The target is a MarR family transcriptional regulator from an Erysipelotrichaceae bacterium.

Target sequence: MVDQPLSQQLSMAMDNIKRAQKHMRKVFNTDDKPLFLLMHFDEVAQGGSIKISALKEALGVTAAAATQFVKRLEHFGYVQRELDHSDRRIINVYLSPKGIETVNQTKACFGLALNGLVEDLGQEDTKTLIRLLNKTSIYLEKEFLK

Starting minibinder sequence: SEIKRIAKKIMDLWGKLLKGSKTGKMSSEERMKLILELLSLAAQFAKLLKKEKKSESESSSESSDEEKKIEKRAKAAAAALGFMAFFFQ

Predicted starting complex, target first:
Amino acid sequence: MVDQPLSQQLSMAMDNIKRAQKHMRKVFNTDDKPLFLLMHFDEVAQGGSIKISALKEALGVTAAAATQFVKRLEHFGYVQRELDHSDRRIINVYLSPKGIETVNQTKACFGLALNGLVEDLGQEDTKTLIRLLNKTSIYLEKEFLK
Amino acid sequence: SEIKRIAKKIMDLWGKLLKGSKTGKMSSEERMKLILELLSLAAQFAKLLKKEKKSESESSSESSDEEKKIEKRAKAAAAALGFMAFFFQ
Repeated sequence: MVDQPLSQQLSMAMDNIKRAQKHMRKVFNTDDKPLFLLMHFDEVAQGGSIKISALKEALGVTAAAATQFVKRLEHFGYVQRELDHSDRRIINVYLSPKGIETVNQTKACFGLALNGLVEDLGQEDTKTLIRLLNKTSIYLEKEFLK
Repeated sequence: SEIKRIAKKIMDLWGKLLKGSKTGKMSSEERMKLILELLSLAAQFAKLLKKEKKSESESSSESSDEEKKIEKRAKAAAAALGFMAFFFQ
């Protein structure tokens, strides 16, 4: 029988995950975090074109910050701007060919990572993990909405 | 085989990335170039692994024990790259 409370055991398990993340972050540490910005843009734009005003709302930031976000992605060659065909005052932002390729490469690597985790845990443990993660997210969401 | 060649290159570049991280001598620009090259190789590797499973080729894998170890480590490196790109911030 384990003597430590489950809350303490859970805290320790979460610390182990955080430690693994920190180690990886040190290896991949770059200025500006261009891959993170790219994947975040892809998620928000859902792989398509998005107006800067909509991007501002999705990111929850100021107009200036949204513009800087786009400028950083342009610097890395990941996005392009285009004036809207119906209203030239509107600026649309979309993935460049380089951005699309990098997004697809990143998704392929993540798929390999998840498949490897499934193989390591086995089918039943993976199903249990998914169920418990979903339950935990519901609990956390309820606490935050208070 | 192409899978084995790519795996070896992934491990070479991965080693450079880890060494640069430990020494602090690698600039952010150099690190980003290395990460992007690794990402491209890892994506190719993932694609080839899918193709190999689908064909169920029975190539003589037991004659290359060291190459199997390198391939396993390349899978781990590619997985770390994938988790990093999606999971950190």

All structures and binding effects described here are computed predictions, and none has been measured.

## Variant 1

Met32→Val and Leu49→Lys alter two residues in the binder's second helix. Met32 rests against target Thr30, Pro34 and Leu35, while Leu49 only grazes target Leu112. Predicted affinity falls, so the starting design remains the running best. Val32 keeps target Pro34 and gains Phe76, and Lys49 finds no steady partner. Valine may be too short to replace methionine, although either mutation could be responsible.

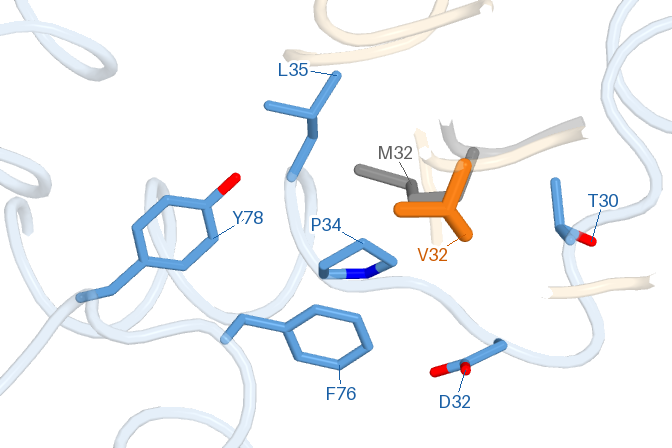
Met32→Val near target Pro34 and Phe76, with the old side chain gray, the new one orange and target residues blue. Only one of the repeated predictions is pictured each time, with dashes for its possible hydrogen bonds; the discussion ignores those that don't recur across predictions.

## Variant 2

Leu18→Ala shortens a first-helix residue touching target Val27, and Leu39→Gln replaces a second-helix residue lying among target Leu35, Gln105, Thr106 and Cys109. The calculation strongly disfavors the pair. No reliable complex emerges, but burying a polar amide in place of leucine is a plausible cost.

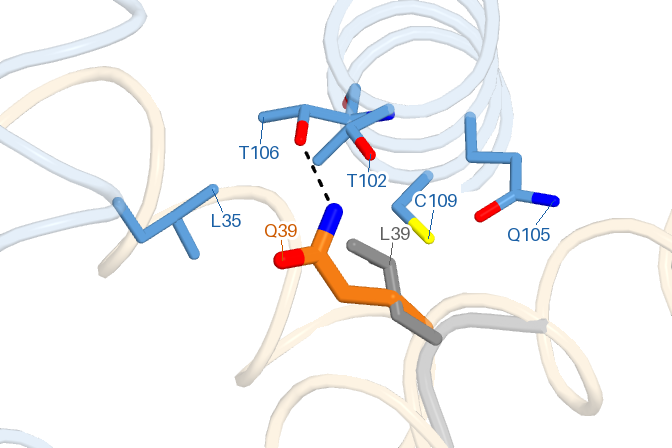
Leu39→Gln beside target Leu35, Gln105, Thr106 and Cys109.

## Variant 3

Phe88→Ser and Gln89→Leu change the binder's tail, where Phe88 meets target Gln21 and Met24, and Gln89 meets target Phe36. The result is a poorer predicted binder. Both new residues settle against target Phe36, and distant binder Ser28 loses its hydrogen bond to the backbone of target Asp31. The tail may therefore influence how the whole binder sits.

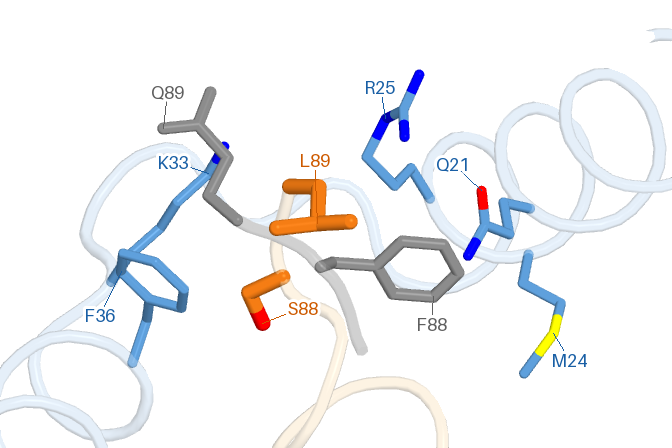
Phe88→Ser and Gln89→Leu with target Gln21, Met24 and Phe36.

## Variant 4

In the third helix, Met84→Thr and Ala85→Gly replace residues touching target Phe28 and Thr106, respectively. By the model, this variant is less likely to bind. Thr84 still reaches target Phe28, but Gly85 makes only glancing contacts. Removing the side chain at 85 may cost both packing and helix stability.

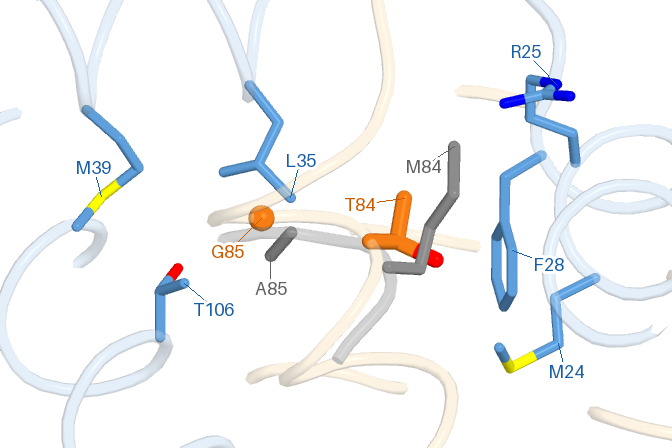
Met84→Thr and Ala85→Gly near target Phe28, Leu35 and Thr106.

## Variant 5

Arg31→Asp is paired with Met32→Leu. Binder Arg31 hydrogen-bonds to the backbone of target Val27 and Asn29 and lies against Phe28 and Thr30, while binder Met32 covers the patch around target Pro34. Predicted affinity falls sharply, and the binder cannot be placed with confidence. Aspartate is the likelier cause, being short and unable to donate arginine's hydrogen bonds.

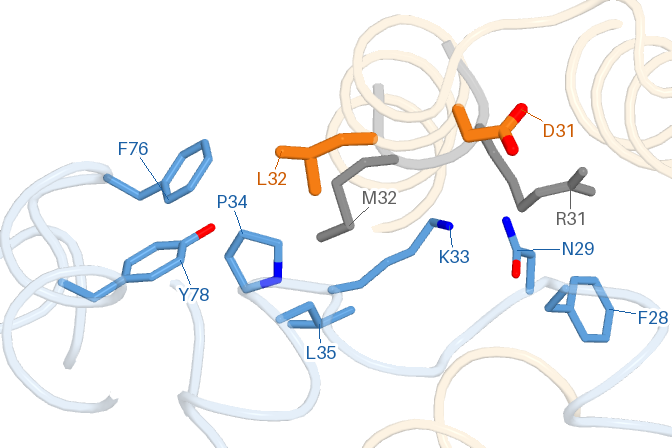
Arg31→Asp and Met32→Leu with target Phe28, Asn29 and Pro34.

## Variant 6

Ala79→Tyr enlarges a residue facing target Ala113, and Phe88→Arg replaces the ring touching target Gln21 and Met24. The calculation disfavors the combination. Tyr79 spreads over target Leu112, Ala113 and Gly116, and Arg88 moves to target Phe36. Binder Ser28 and Arg31 each lose a hydrogen bond to the target backbone, which may outweigh the added packing.

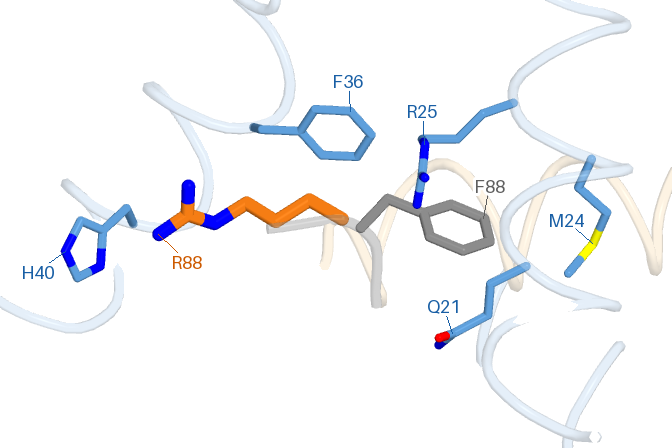
Phe88→Arg near target Gln21, Met24 and Phe36.

## Variant 7

Leu39→Tyr places a ring in the site between target Leu35 and Cys109, while Met84→Leu alters a contact with target Phe28. This is a much poorer predicted binder, with no dependable bound arrangement. Tyrosine may be too bulky and polar for the space that binder Leu39 fills.

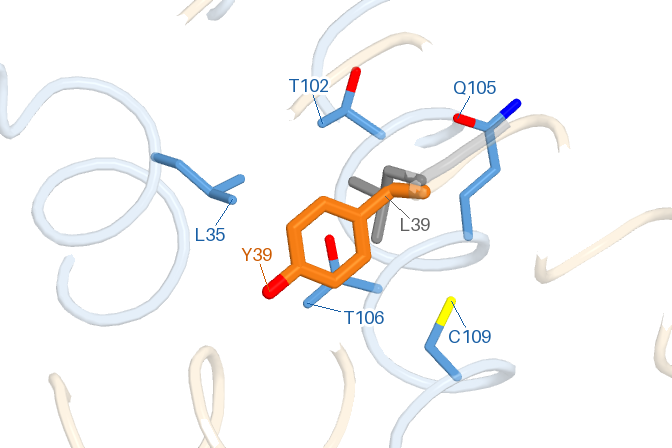
Leu39→Tyr among target Leu35, Thr106 and Cys109.

## Variant 8

Met32→Leu returns, now with Met84→Gly. The first methionine touches target Thr30, Pro34 and Leu35, and the second touches target Phe28. Predicted affinity rises, and both mutations enter the running best.

Leu32 sits against target Pro34 and Phe76, while Gly84 hardly reaches the target. Binder Leu36 gains a contact with target Leu35, and binder Ala42 and Leu81 both meet target Cys109, although binder Leu17 leaves target Phe28. Less bulk may let the helices settle closer, but neither mutation can take sole credit. Since Leu32 is tolerated here, suspicion in variant 5 falls more firmly on Asp31 of the binder.

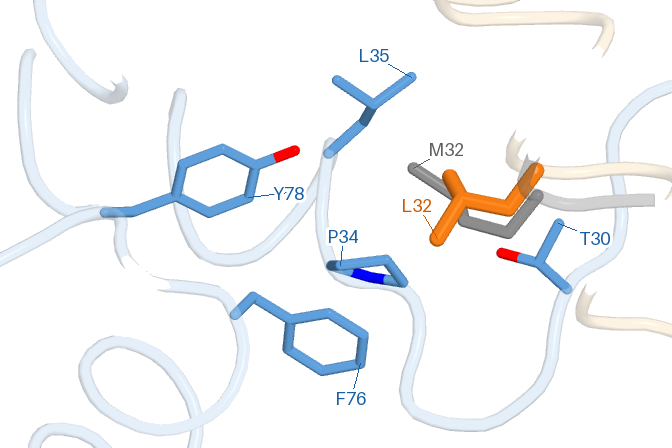
Met32→Leu beside target Pro34, Leu35 and Phe76.

## Variant 9

Ser21→Glu and Leu39→Lys introduce two charges. In the running best, Ser21 touches target Val27, and Leu39 touches target Leu35 and Cys109. The model makes this variant far less likely to bind and yields no trustworthy complex. Both charges would probably have to shed water against largely nonpolar surfaces.

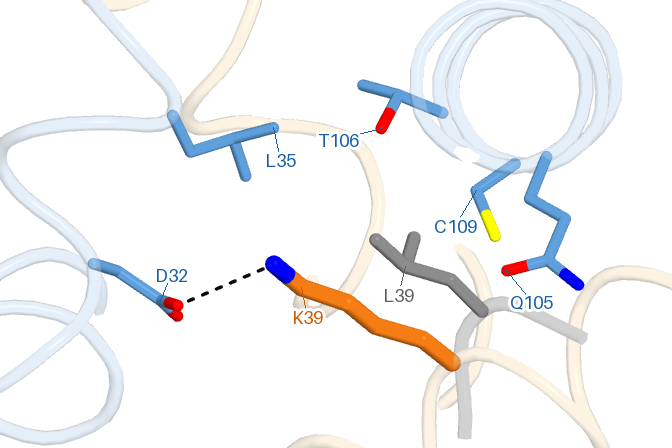
Leu39→Lys near target Leu35 and Cys109.

## Variant 10

Leu39→His changes the same contact with target Leu35 and Cys109, and Ala46→Met lengthens a residue facing target Leu112. Predicted affinity falls steeply, leaving the new contacts uncertain. Histidine's polar ring may suit this site poorly, and methionine may crowd a place where alanine fits.

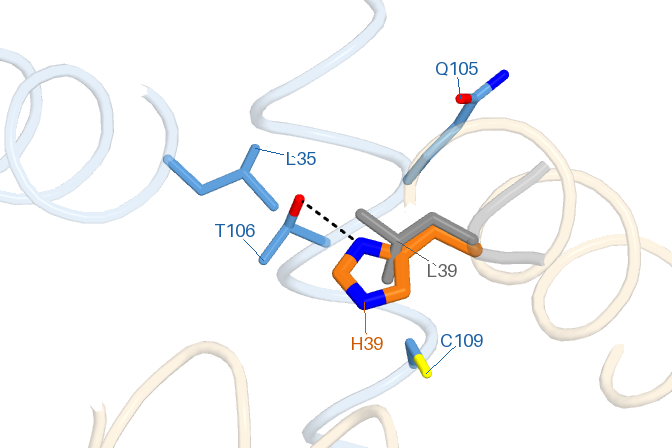
Leu39→His with target Leu35, Gln105, Thr106 and Cys109.

## Variant 11

Ser28→Met replaces the serine that hydrogen-bonds to the backbone of target Asp31, and Phe45→Val shrinks a residue that brushes target Leu112. The pair is heavily disfavored by the calculation. Without a reliable structure, two explanations remain open: methionine lacks serine's hydroxyl, and the lost ring may have supported the binder's own fold.

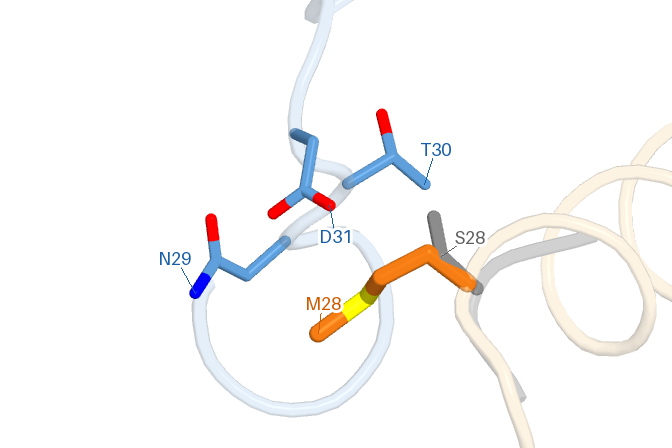
Ser28→Met beside target Asn29, Thr30 and Asp31.

## Variant 12

Ala78→Arg and Ala85→Asn change two lightly engaged residues, the first near target Cys109 and Leu112 and the second near target Thr106. A far poorer predicted binder results, with no well-defined placement. Polar groups probably fit badly on this side of the third helix, which faces a mostly hydrophobic surface.

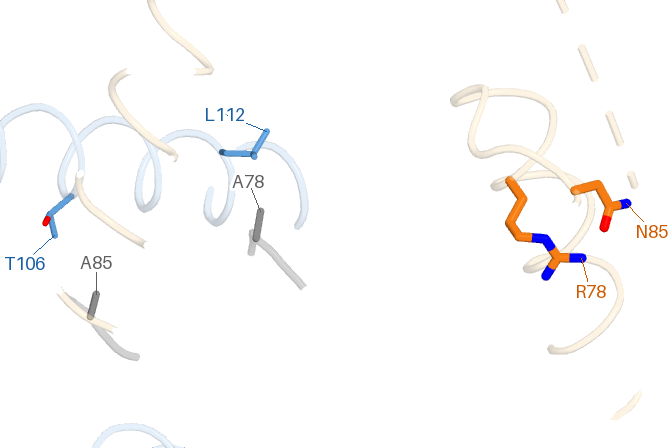
Ala78→Arg and Ala85→Asn laid onto the running best's pose, near target Thr106 and Leu112.

## Variant 13

Ala42→Gly removes a methyl group touching target Cys109. Phe83→Tyr adds a hydroxyl to a ring surrounded by target Met24, Phe110, Ala113, Leu114 and Leu117. Predicted affinity falls a long way, and no convincing complex forms. The hydroxyl may lack a partner in this nonpolar pocket, while glycine may loosen the second helix.

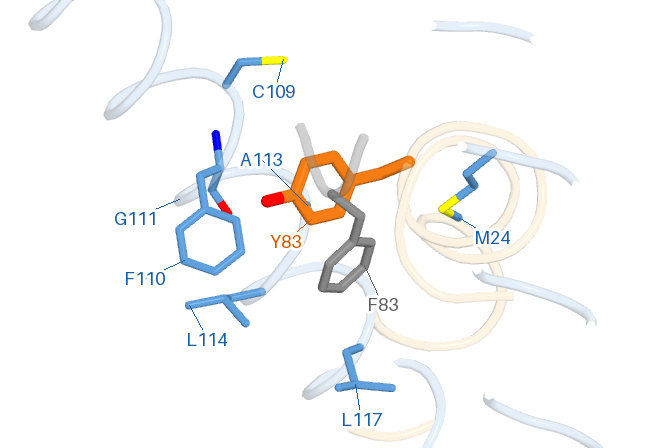
Phe83→Tyr laid onto the running best's pose, among target Phe110, Ala113, Leu114 and Leu117.

## Variant 14

Ala78→Leu is combined with Phe86→Met. Ala78 skims target Cys109 and Leu112, and Phe86 lies against target Met39 and Phe110. The calculation favors this variant, which becomes the running best.

Leu78 now rests on target Leu112, and Met86 spans target Phe110 and Leu114. Binder Leu39 regains target Thr106, though binder Leu36 loses target Leu35. Leucine plausibly fills space that alanine leaves open, without the charge that arginine brings in variant 12, and flexible methionine may adapt well to the target helix. Their separate contributions are unknown.

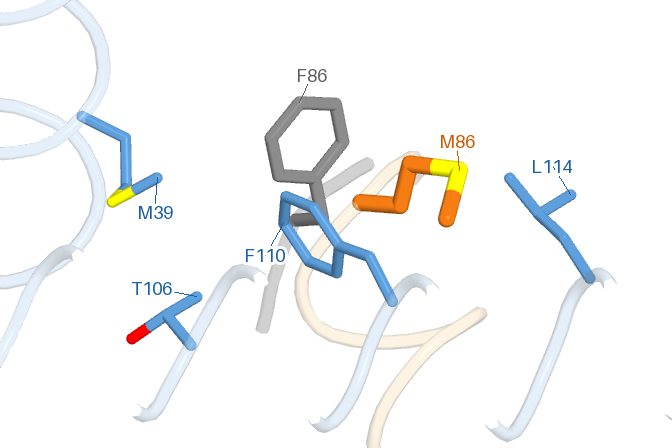
Phe86→Met near target Met39, Phe110 and Leu114.

## Variant 15

Leu39→Pro comes with Gln89→Leu. Leu39 touches target Leu35, Thr106 and Cys109, while Gln89 forms hydrogen bonds with target Lys33 and Phe36. Binding becomes much less likely, by the model. Pro39 reaches only target Leu35 and Gln105. Leu89 meets target Phe28 and Leu35 and has a backbone bond to Phe36, but none to Lys33. Proline probably distorts the helix as well as filling less of the site.

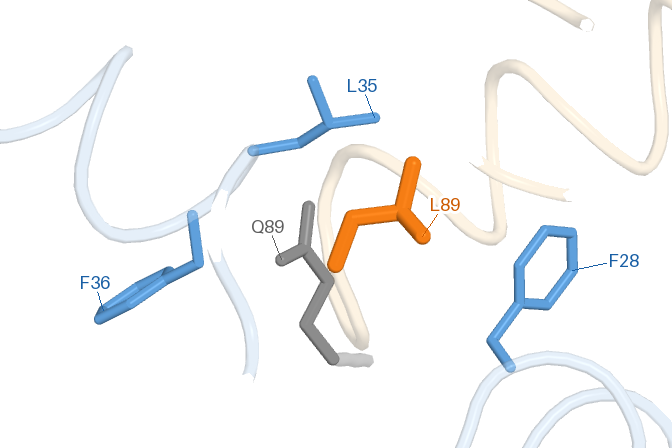
Gln89→Leu with target Phe28, Leu35 and Phe36.

## Variant 16

Leu32→Val shortens the residue on target Pro34, and Leu49→Phe enlarges one at the edge of target Leu112. Predicted affinity falls greatly. Val32 touches target Thr30 and Pro34, while Phe49 holds no lasting contact. These contacts do not explain so large a drop, though valine's lower helix propensity could contribute.

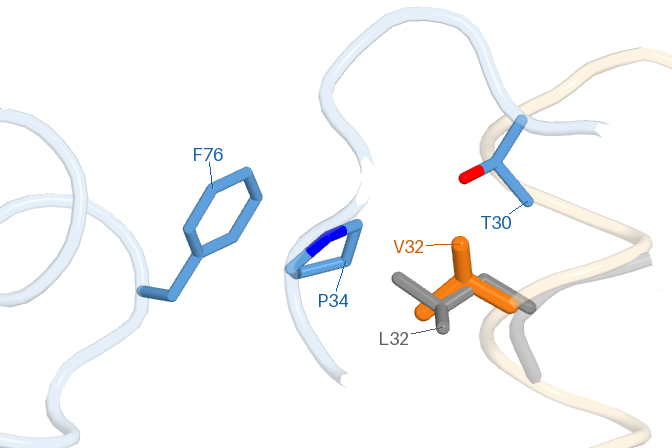
Leu32→Val beside target Thr30, Pro34 and Phe76.

## Variant 17

Leu36→Tyr and Leu49→Pro replace two marginal contacts, the first with target Tyr78, Thr102 and Gln105 and the second with target Leu112. The variant is disfavored by the calculation. Tyr36 leans on target Tyr78 and hydrogen-bonds to it, but Pro49 has no stable partner and binder Leu39 loses target Thr106. A proline within the helix may cancel any benefit from the tyrosine.

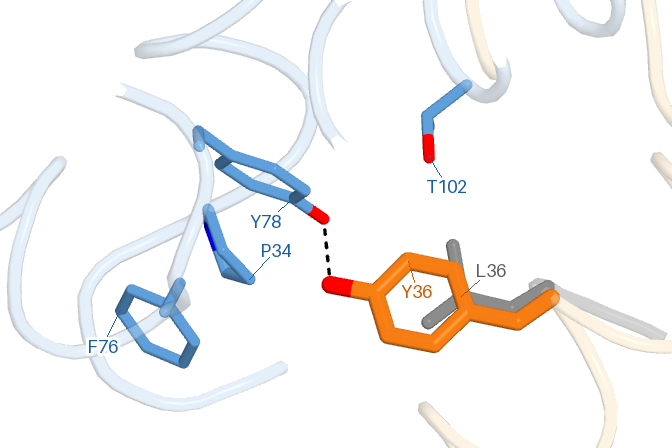
Leu36→Tyr near target Tyr78 and Thr102.

## Variant 18

Phe83→Leu and Phe88→Ile exchange rings for aliphatic side chains. Phe83 contacts target Ala113, Leu114 and Leu117, and Phe88 contacts target Gln21. The outcome is a poorer predicted binder. Leu83 touches target Met24 and Ala113 but misses both leucines, and Ile88 shifts to target Phe28. The pocket around position 83 seems to need phenylalanine's reach.

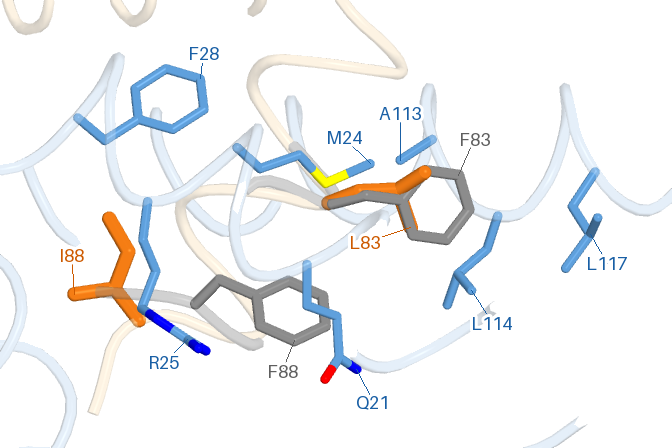
Phe83→Leu and Phe88→Ile with target Met24, Phe28, Ala113 and Leu117.

## Variant 19

Ala85→Met and Phe88→Gln replace residues that now touch target Phe28 and Gln21, respectively. Predicted affinity rises, and both mutations are kept. Met85 bridges target Leu35 and Phe110, and binder Leu32 and Leu36 also close on target Leu35. Gln88 only brushes target Phe28, Lys33 and Phe36. The methionine's hydrophobic reach is a plausible source of the gain, consistent with the poorer glycine and asparagine variants at 85, but its effect is not isolated.

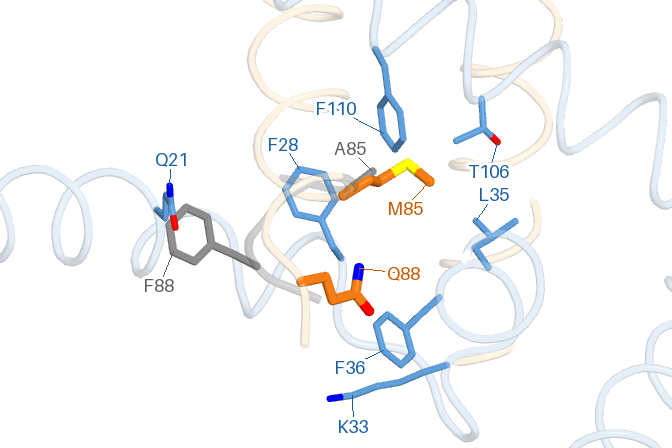
Ala85→Met and Phe88→Gln near target Phe28, Leu35, Phe36 and Phe110.

## What the target asks of a binder

Variant 19 is the best design overall and a far better predicted binder than the start, with a confidently modelled interface. It carries Met32→Leu, Ala78→Leu, Met84→Gly, Ala85→Met, Phe86→Met and Phe88→Gln.

Final sequence: SEIKRIAKKIMDLWGKLLKGSKTGKMSSEERLKLILELLSLAAQFAKLLKKEKKSESESSSESSDEEKKIEKRAKAALAALGFGMMFQQ

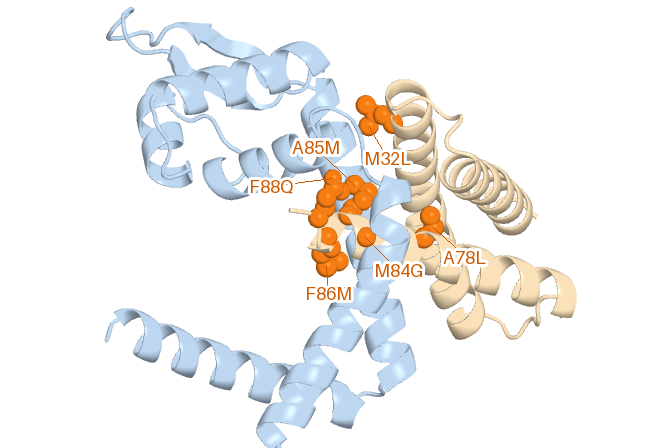
The final complex, with the target pale blue, the binder pale orange and side chains that differ from the start as orange spheres.

The predictions favor a closely fitted hydrophobic face, although every variant pairs two mutations, so lessons about single positions are inferences. The most consistent concerns binder Leu39, set against target Leu35, Thr106 and Cys109: every variant replacing it, whether with a polar, charged or aromatic residue or proline, fares far worse in the model.

On the third helix, the predictions favor Phe83 against target Ala113, Leu114 and Leu117, leucine at 78 against target Leu112, and methionines at 85 and 86 around target Phe110. Small residues at binder positions 42, 46, 79 and 84 appear to allow a close approach. Binder Leu32 covers target Pro34 and Leu35, while binder Trp14, Leu17, Leu18, Ile35 and Leu81 cover target Val27 and Phe28. Binder Ser28 and Arg31 add hydrogen bonds to the backbone of the adjoining target loop, and position 88 need not be aromatic.

The calculations argue against giving up those hydrogen bonds, putting charged or polar groups into the hydrophobic face, using valine at 32, or placing proline within the second helix. Even binder Leu49 deserves caution: it scarcely meets the target, yet predicted affinity falls in every variant that replaces it.